The target is Immunity protein 50, from Enterobacterales: MNIIDAIDSNLFLKELFPLGLTEDVFLGQIGFDVEGRISLNIHTKQRPEKEIVKWGVWGKDYDVIVIKLLGRGGKSVNIKNLKNINYSPLFIAQHNDGYIIKQVSDSWSVEFDFDIMIFQRCNVYIDGGDDPAL

The starting binder is a 122-residue nanobody: QVQLQESGGGLVQAGGSLRLSCAASGNIFSKNSMGWYRQAPGKEREFVAGIFSEGVTIYADSVKGRFTISRDNAKNTVYLQMNSLKPEDTAVYYCAVFKSRTANFVGGADYWGQGTQVTVSS

Predicted structure:
Amino acid sequence: MNIIDAIDSNLFLKELFPLGLTEDVFLGQIGFDVEGRISLNIHTKQRPEKEIVKWGVWGKDYDVIVIKLLGRGGKSVNIKNLKNINYSPLFIAQHNDGYIIKQVSDSWSVEFDFDIMIFQRCNVYIDGGDDPAL
Amino acid sequence: QVQLQESGGGLVQAGGSLRLSCAASGNIFSKNSMGWYRQAPGKEREFVAGIFSEGVTIYADSVKGRFTISRDNAKNTVYLQMNSLKPEDTAVYYCAVFKSRTANFVGGADYWGQGTQVTVSS
């Protein structure tokens, strides 16, 4: 059982990652509102198992996949030292009818809960790791 | 075959403390995630606390700040220190093991203990 199993409308994600997200991920955008809506962008450098013609060639045209999720039922949020967020293991637990997500390192942490998380779309890009201006 | 044996339950007054232990035997790996669940009479079994193989812990909101999960890999044992107990904590507590390293406490566990009763009197 992995985080993809906790995402609604996940058929495409299961085709990309049949064994789930097994590498560190980056939470590139985290959004909340007072209605309990959540937006979450998960960046992965994990090579997909399925080729997508529109994305081009892995390693040449893209090497990062952004999984865009829309969540509902957000109840609590704890974020410490957000500016240091980086690629790290993503932890999940199911509680009652919802889920708790946690990501943590020595210098930062993110933890929040939600009832449901729904897959919206993927975007892809080349990681410009040596581009400090952007 | 994996066997899980809980201990440390009992009767305690509100505000008191208990420490639950769960010893695992059989073919268990240090990379397994372990957790505690509970079930009160007439209610569904619910997640209480989990500890991943990396040592990261995760807690249900109802127990944050009061309960602490820990593990001793040399003894194949997971612990639940329960402080500031409330009557609402009364339940049978179950130890659980998840085989996956990317473990999520999502869906049913792969192995369950027999349970230990915790009763908190008002």

The site centers on the target's strands, around F91 to H95 and Y99 to V104, with its N-terminal M1 alongside. The nanobody reaches this surface with CDR2, CDR3 and part of its framework. Residues are numbered sequentially along each chain, not by an antibody scheme.

Every structure and outcome here is a prediction, with no experiment behind it. Each mutant is built on the best design so far, the incumbent, and compared with it.

The first replacement is S33A in CDR1, where the serine has no steady contact with the target. The predicted verdict is strongly detrimental, and the mutant has no reliable placement on the target. Contacts don't explain this, though the lost hydroxyl may help support the nanobody's own loops.

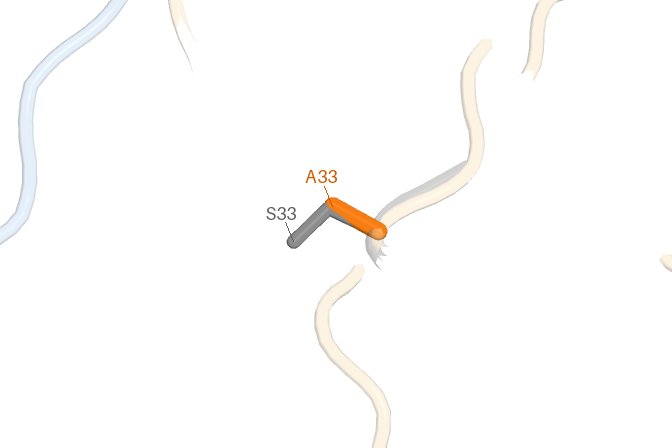
S33A laid onto the incumbent's pose, with the old side chain gray and the new one orange; target residues, blue in close-ups, are too distant to appear here. Throughout, dashed lines are the polar contacts of just the one model drawn; the text counts only contacts that most of the models share.

E54F puts an aromatic ring in place of a CDR2 glutamate that rests against target F91. Versus the incumbent, it is predicted to bind far worse. No convincing complex emerges. Pairing two rings sounds attractive, but this position may need the glutamate's charge or lack room for a phenylalanine.

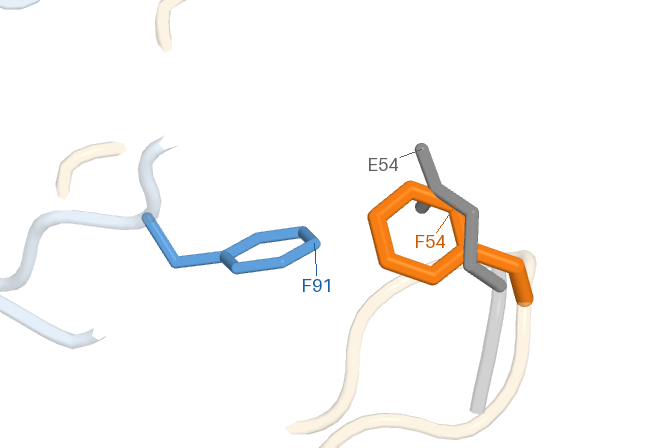
E54F laid onto the incumbent's pose, beside target F91.

Binder F52, also in CDR2, leans on the same target F91, and F52N exchanges its ring for a small amide. This replacement sharply weakens predicted affinity. The binding geometry becomes uncertain, plausibly because a polar asparagine cannot cover the target's ring as a phenylalanine does.

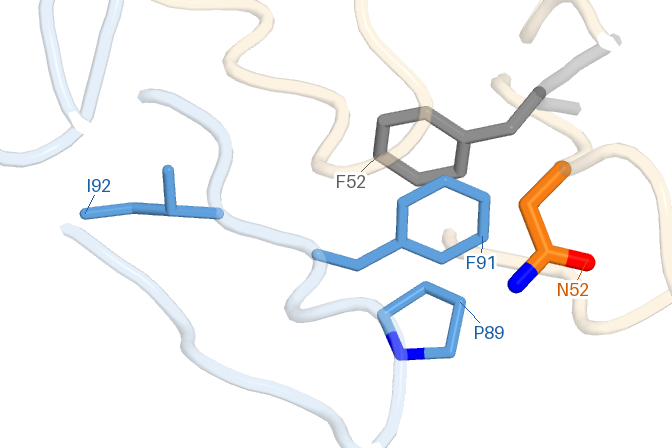
F52N with target P89, F91 and I92.

In CDR3, V106 nestles among target M1, I92, Q94 and Y99. V106T turns one of its methyl groups into a hydroxyl. With it in place, predicted binding falls steeply, and the nanobody finds no dependable fit. The two side chains have nearly the same shape, so added polarity in largely nonpolar surroundings is the likely problem.

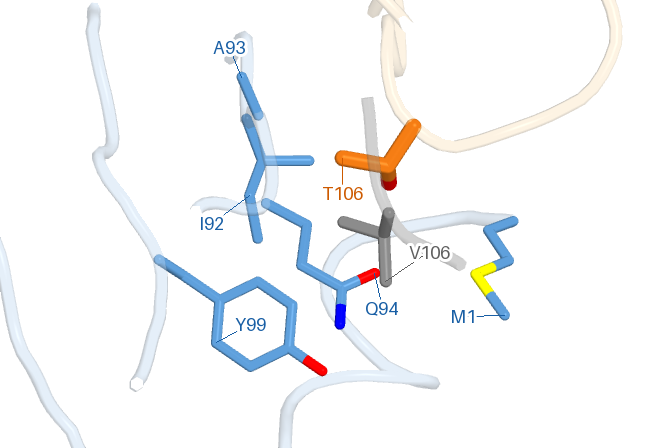
V106T with target M1, I92, A93, Q94 and Y99.

F52W enlarges the binder ring that meets target F91. Think of it as a neutral replacement for predicted binding, so F52 stays. The tryptophan reaches target I92 and A93 as well as F91, and binder S100 and T102 gain hydrogen bonds to the target's backbone. Meanwhile, framework F47 loses target A93 and framework A60 loses target H95. The gains and losses may simply cancel.

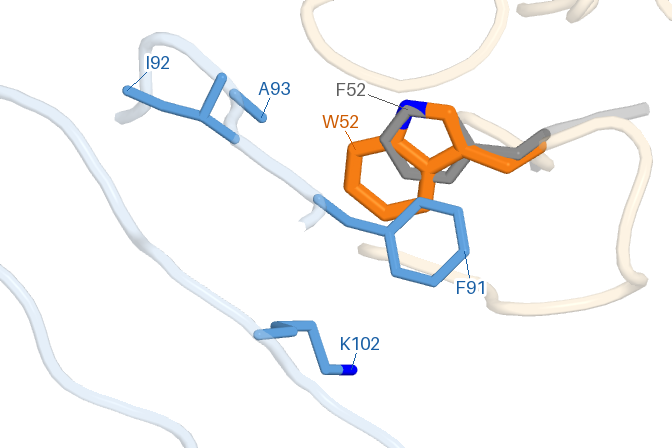
F52W with target F91, I92, A93 and K102.

E54Q removes the charge from the glutamate beside target F91 while keeping its size. It is expected to lower affinity greatly, and no clear binding mode remains. Both glutamine and phenylalanine fare badly here, which suggests that the carboxylate matters. E54 makes no salt bridge to the target, however, so the contacts leave its role unexplained.

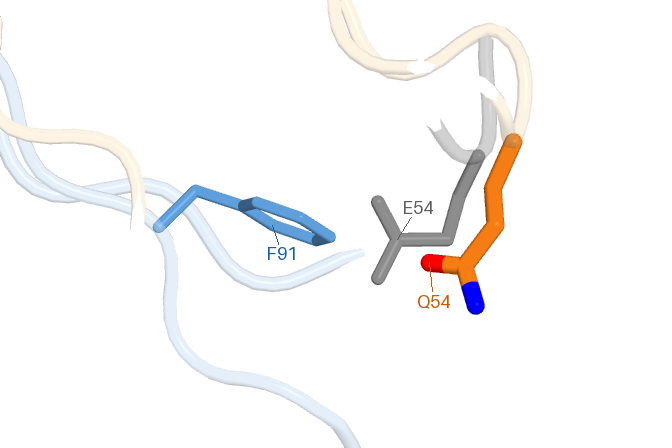
E54Q laid onto the incumbent's pose, next to target F91.

V56P replaces a CDR2 valine that touches target F91, K102 and V104. The computed verdict is heavily detrimental, with no trustworthy docking arrangement. Proline restricts the backbone and lacks an amide hydrogen, so it may distort this segment, including the neighboring binder T57 and its backbone hydrogen bond to target K102.

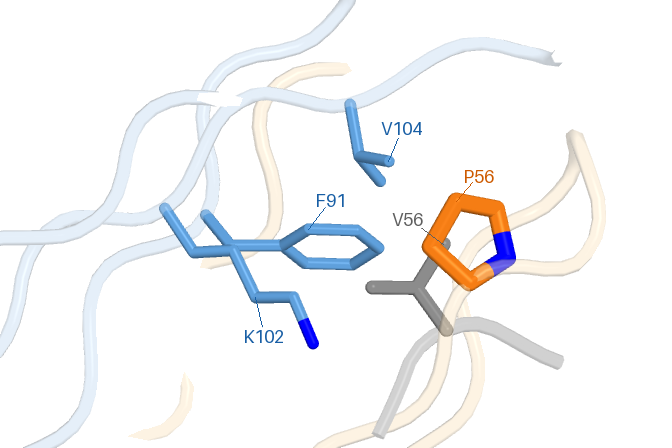
V56P with target F91, K102 and V104.

V106S puts a small polar residue where valine meets target M1, I92, Q94 and Y99. Against the incumbent, modelled binding is far worse. The complex is again poorly defined. Serine brings a hydroxyl, as threonine does, and offers even less carbon surface, which fits a need for hydrophobic bulk.

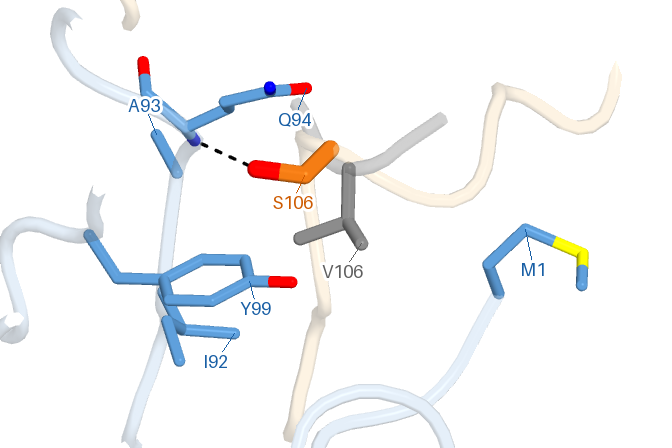
V106S with target M1, I92, A93, Q94 and Y99.

I58G removes a CDR2 side chain that lies across target A93, I100 and K102. The replacement severely weakens predicted affinity and leaves the nanobody's position unresolved. Glycine probably opens a gap in the hydrophobic packing while also making the backbone more flexible.

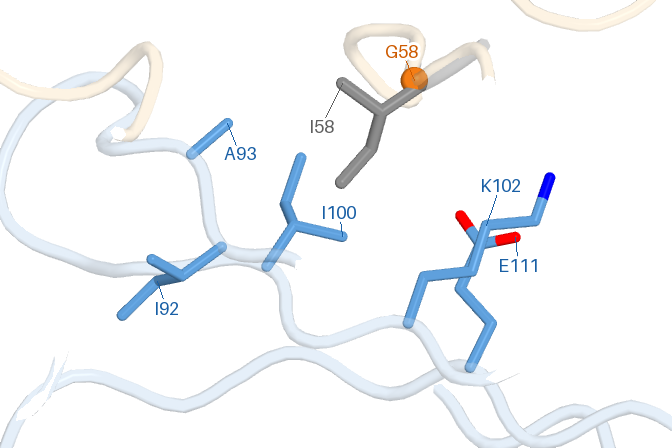
I58G laid onto the incumbent's pose, with target I92, A93, I100, K102 and E111.

T102A trims a CDR3 threonine that sits against target T22. With alanine in place, predicted binding stays about level, and the starting design remains the incumbent. The alanine only grazes target M1, so the contact with T22 appears dispensable.

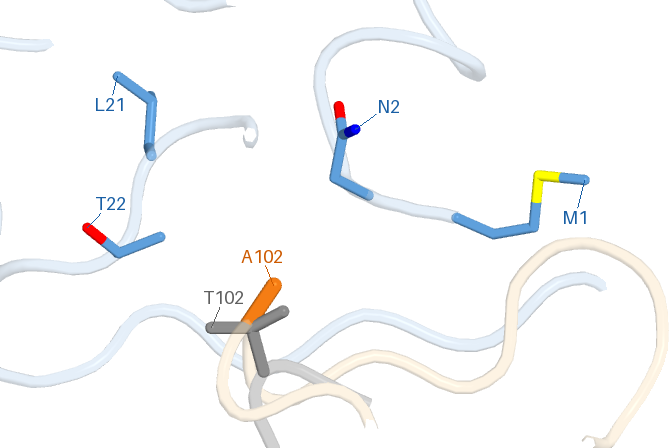
T102A with target M1, N2, L21 and T22.

V106P introduces proline at the CDR3 position surrounded by target M1, I92, Q94 and Y99. Think of it as a major downgrade to predicted binding. The mutant settles into no credible pose. Proline is nonpolar, but its ring folds back onto the backbone, so it probably cannot reproduce valine's packing or the loop's shape.

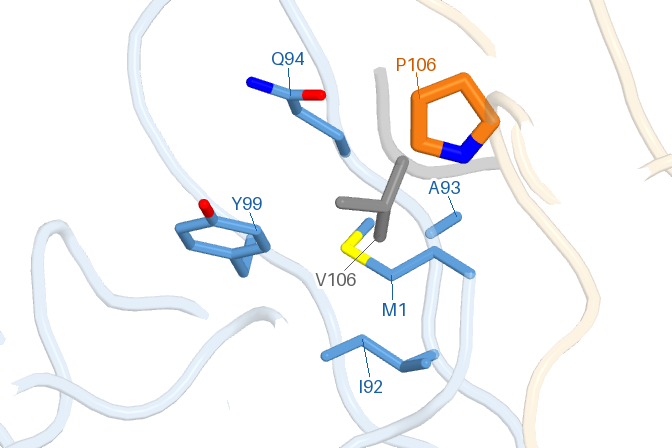
V106P with target M1, I92, A93, Q94 and Y99.

V106I lengthens that same valine by one carbon, amid the same target neighbors. It is expected to raise affinity, and the mutant becomes the incumbent. Isoleucine keeps target M1, I92 and Y99, picks up N2 and no longer presses against Q94. It likely fills the space a little better while preserving the branched, nonpolar character of valine.

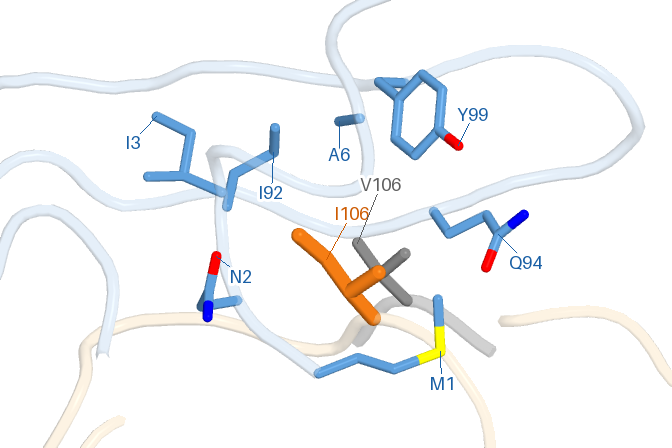
V106I with target M1, N2, I3, A6, I92, Q94 and Y99.

With V106I carried forward, T102S removes a methyl group from the threonine touching target T22. The prediction comes out strongly detrimental, and the bound arrangement is no longer clear. Lost bulk is a poor explanation, given that alanine is tolerated. Serine may favor another loop shape, or V106I may have changed what this position accepts; the contacts don't settle it.

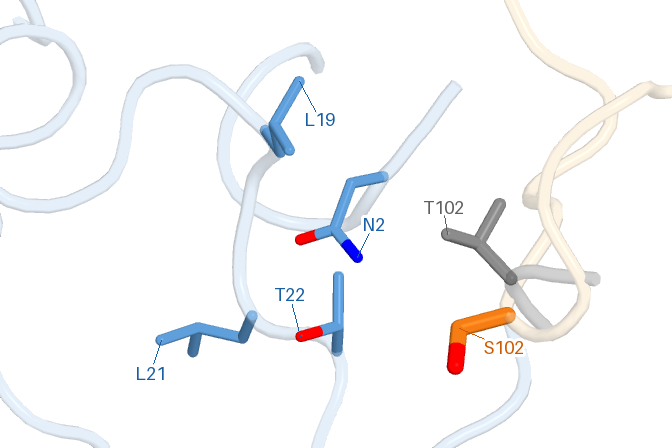
T102S with target N2, L19, L21 and T22.

I58F swaps in a ring for the isoleucine, which in this incumbent contacts target A93 and I100. Versus the incumbent, it is predicted to bind much worse. The phenylalanine touches target F91, I100 and K102, but framework F47 loses target A93 and H95, and framework A60 also loses H95. The ring may wedge the framework away. Together with the glycine result, this suggests a space suited to a medium-sized side chain.

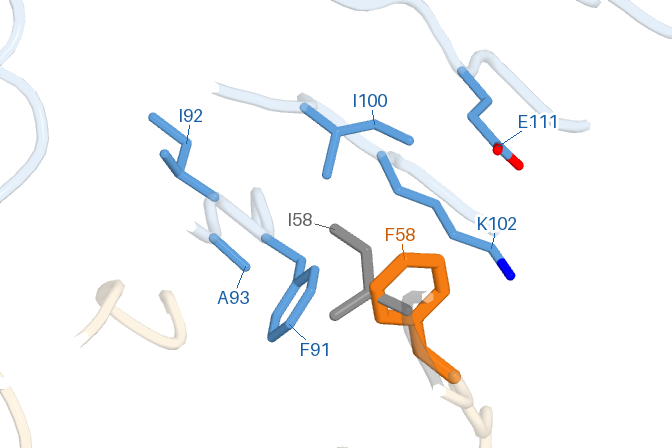
I58F with target F91, I92, A93, I100, K102 and E111.

N104A shortens a CDR3 asparagine that only brushes target M1, N2 and I92. This weakens predicted affinity. The pose shifts: binder A104 and T102 form backbone hydrogen bonds with target I92, while T102 reaches target F91 and binder I58 reaches target K102. However, the framework's contacts through F47 and A60 to target A93 and H95 disappear, which may cost more than the new bonds return.

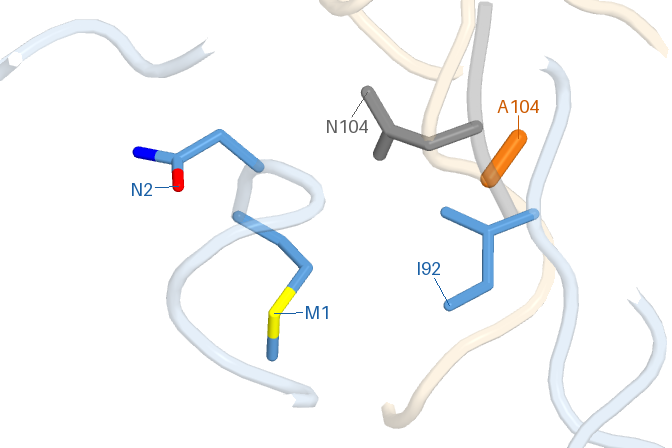
N104A with target M1, N2 and I92.

N104L replaces that same lightly engaged asparagine with a hydrophobic residue of similar size. With it in place, predicted binding rises sharply, making N104L+V106I the incumbent.

Leucine packs against target A93, and its backbone hydrogen-bonds to the backbone of target I92 and Q94. Binder F105 gives up exactly those interactions, so the loop appears to slide along the target strand by one residue. Binder I58 also gains target F91, I92 and K102. Since alanine also bonds to I92 yet fares worse, the likely advantage is a side chain large enough to cover A93 and steady the new pairing.

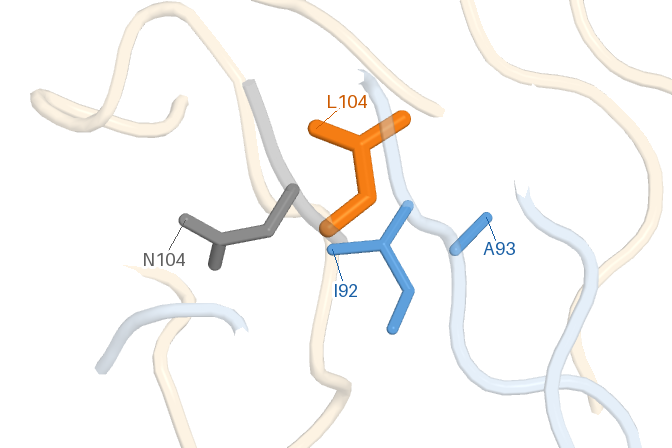
N104L with target I92 and A93, the earlier binder laid onto the new pose.

Binder F105 now lies among target M1, N2, I92, Q94 and Y99, and the helical D5 and A6. F105N replaces its ring with an amide. Think of this as a downgrade to modelled binding, so F105 stays. Asparagine retains only target M1 and Q94; binder A103 gains target M1, while framework A60 loses target H95. The smaller, polar side chain probably cannot span the gap between the target's strands and its N-terminal region.

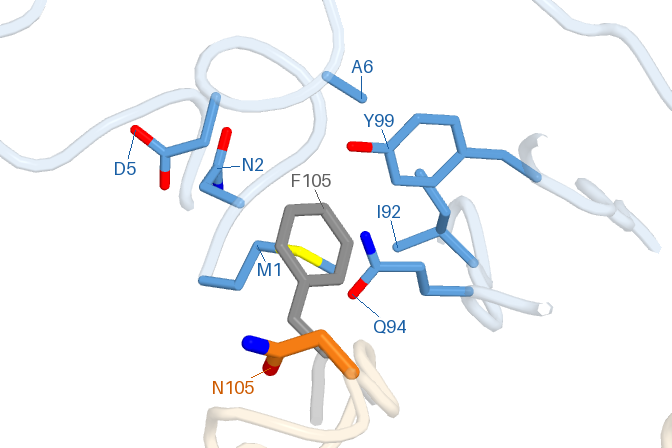
F105N with target M1, N2, D5, A6, I92, Q94 and Y99.

G108T adds a side chain to a CDR3 glycine that just skims target M1. It is expected to leave affinity about intact, and the incumbent keeps its glycine. Threonine makes fuller contact with M1, but binder F105 loses target Q94, perhaps an even trade.

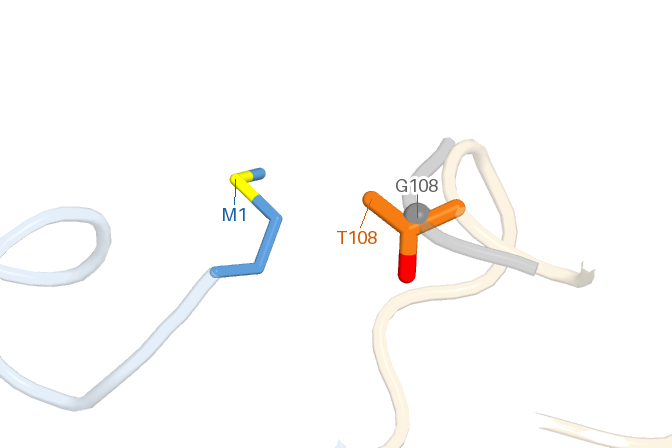
G108T beside target M1.

The best design overall is N104L+V106I, predicted to bind far better than the start and with a confidently modelled interface: QVQLQESGGGLVQAGGSLRLSCAASGNIFSKNSMGWYRQAPGKEREFVAGIFSEGVTIYADSVKGRFTISRDNAKNTVYLQMNSLKPEDTAVYYCAVFKSRTALFIGGADYWGQGTQVTVSS

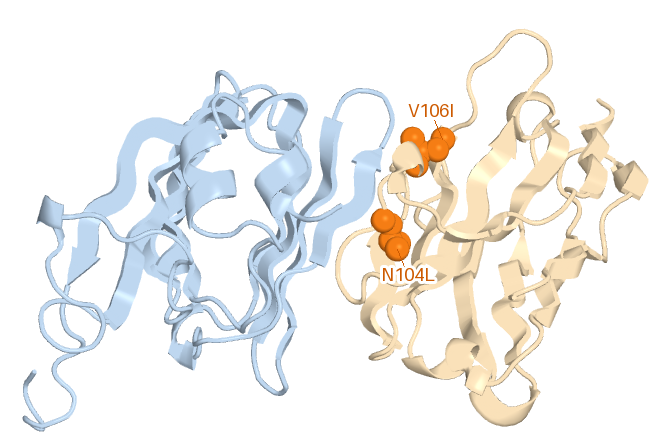
The final complex, with the target pale blue, the binder pale orange and the side chains that differ from the start, L104 and I106, as orange spheres.

For this target, the predictions favor a CDR3 that pairs its backbone with the strand at target I92 and Q94 and supports that pairing with hydrophobic side chains. In the binder, that means leucine at 104 over target A93 and phenylalanine at 105 between the strands and the N-terminal region. Isoleucine is the best residue tried at 106, although those comparisons precede the loop's slide, after which its contact is a backbone hydrogen bond to target Q94.

In CDR2, they favor an aromatic residue at 52, glutamate at 54 and valine at 56 around target F91, plus a medium-sized, branched hydrophobe at 58. The framework contacts of F47 and A60 around target A93 and H95 look worth preserving, and a salt bridge from binder K64 to target E111 is present in both the starting and final designs.

The predictions argue against small polar residues at binder positions 52, 105 and 106, proline at 56 or 106, and glycine or phenylalanine at 58. They also disfavor removing the charge at 54, alanine at 33 or 104, and serine at 102. Extra contacts alone are not enough: none of the mutants that gain them while loosening the framework's hold improves predicted binding.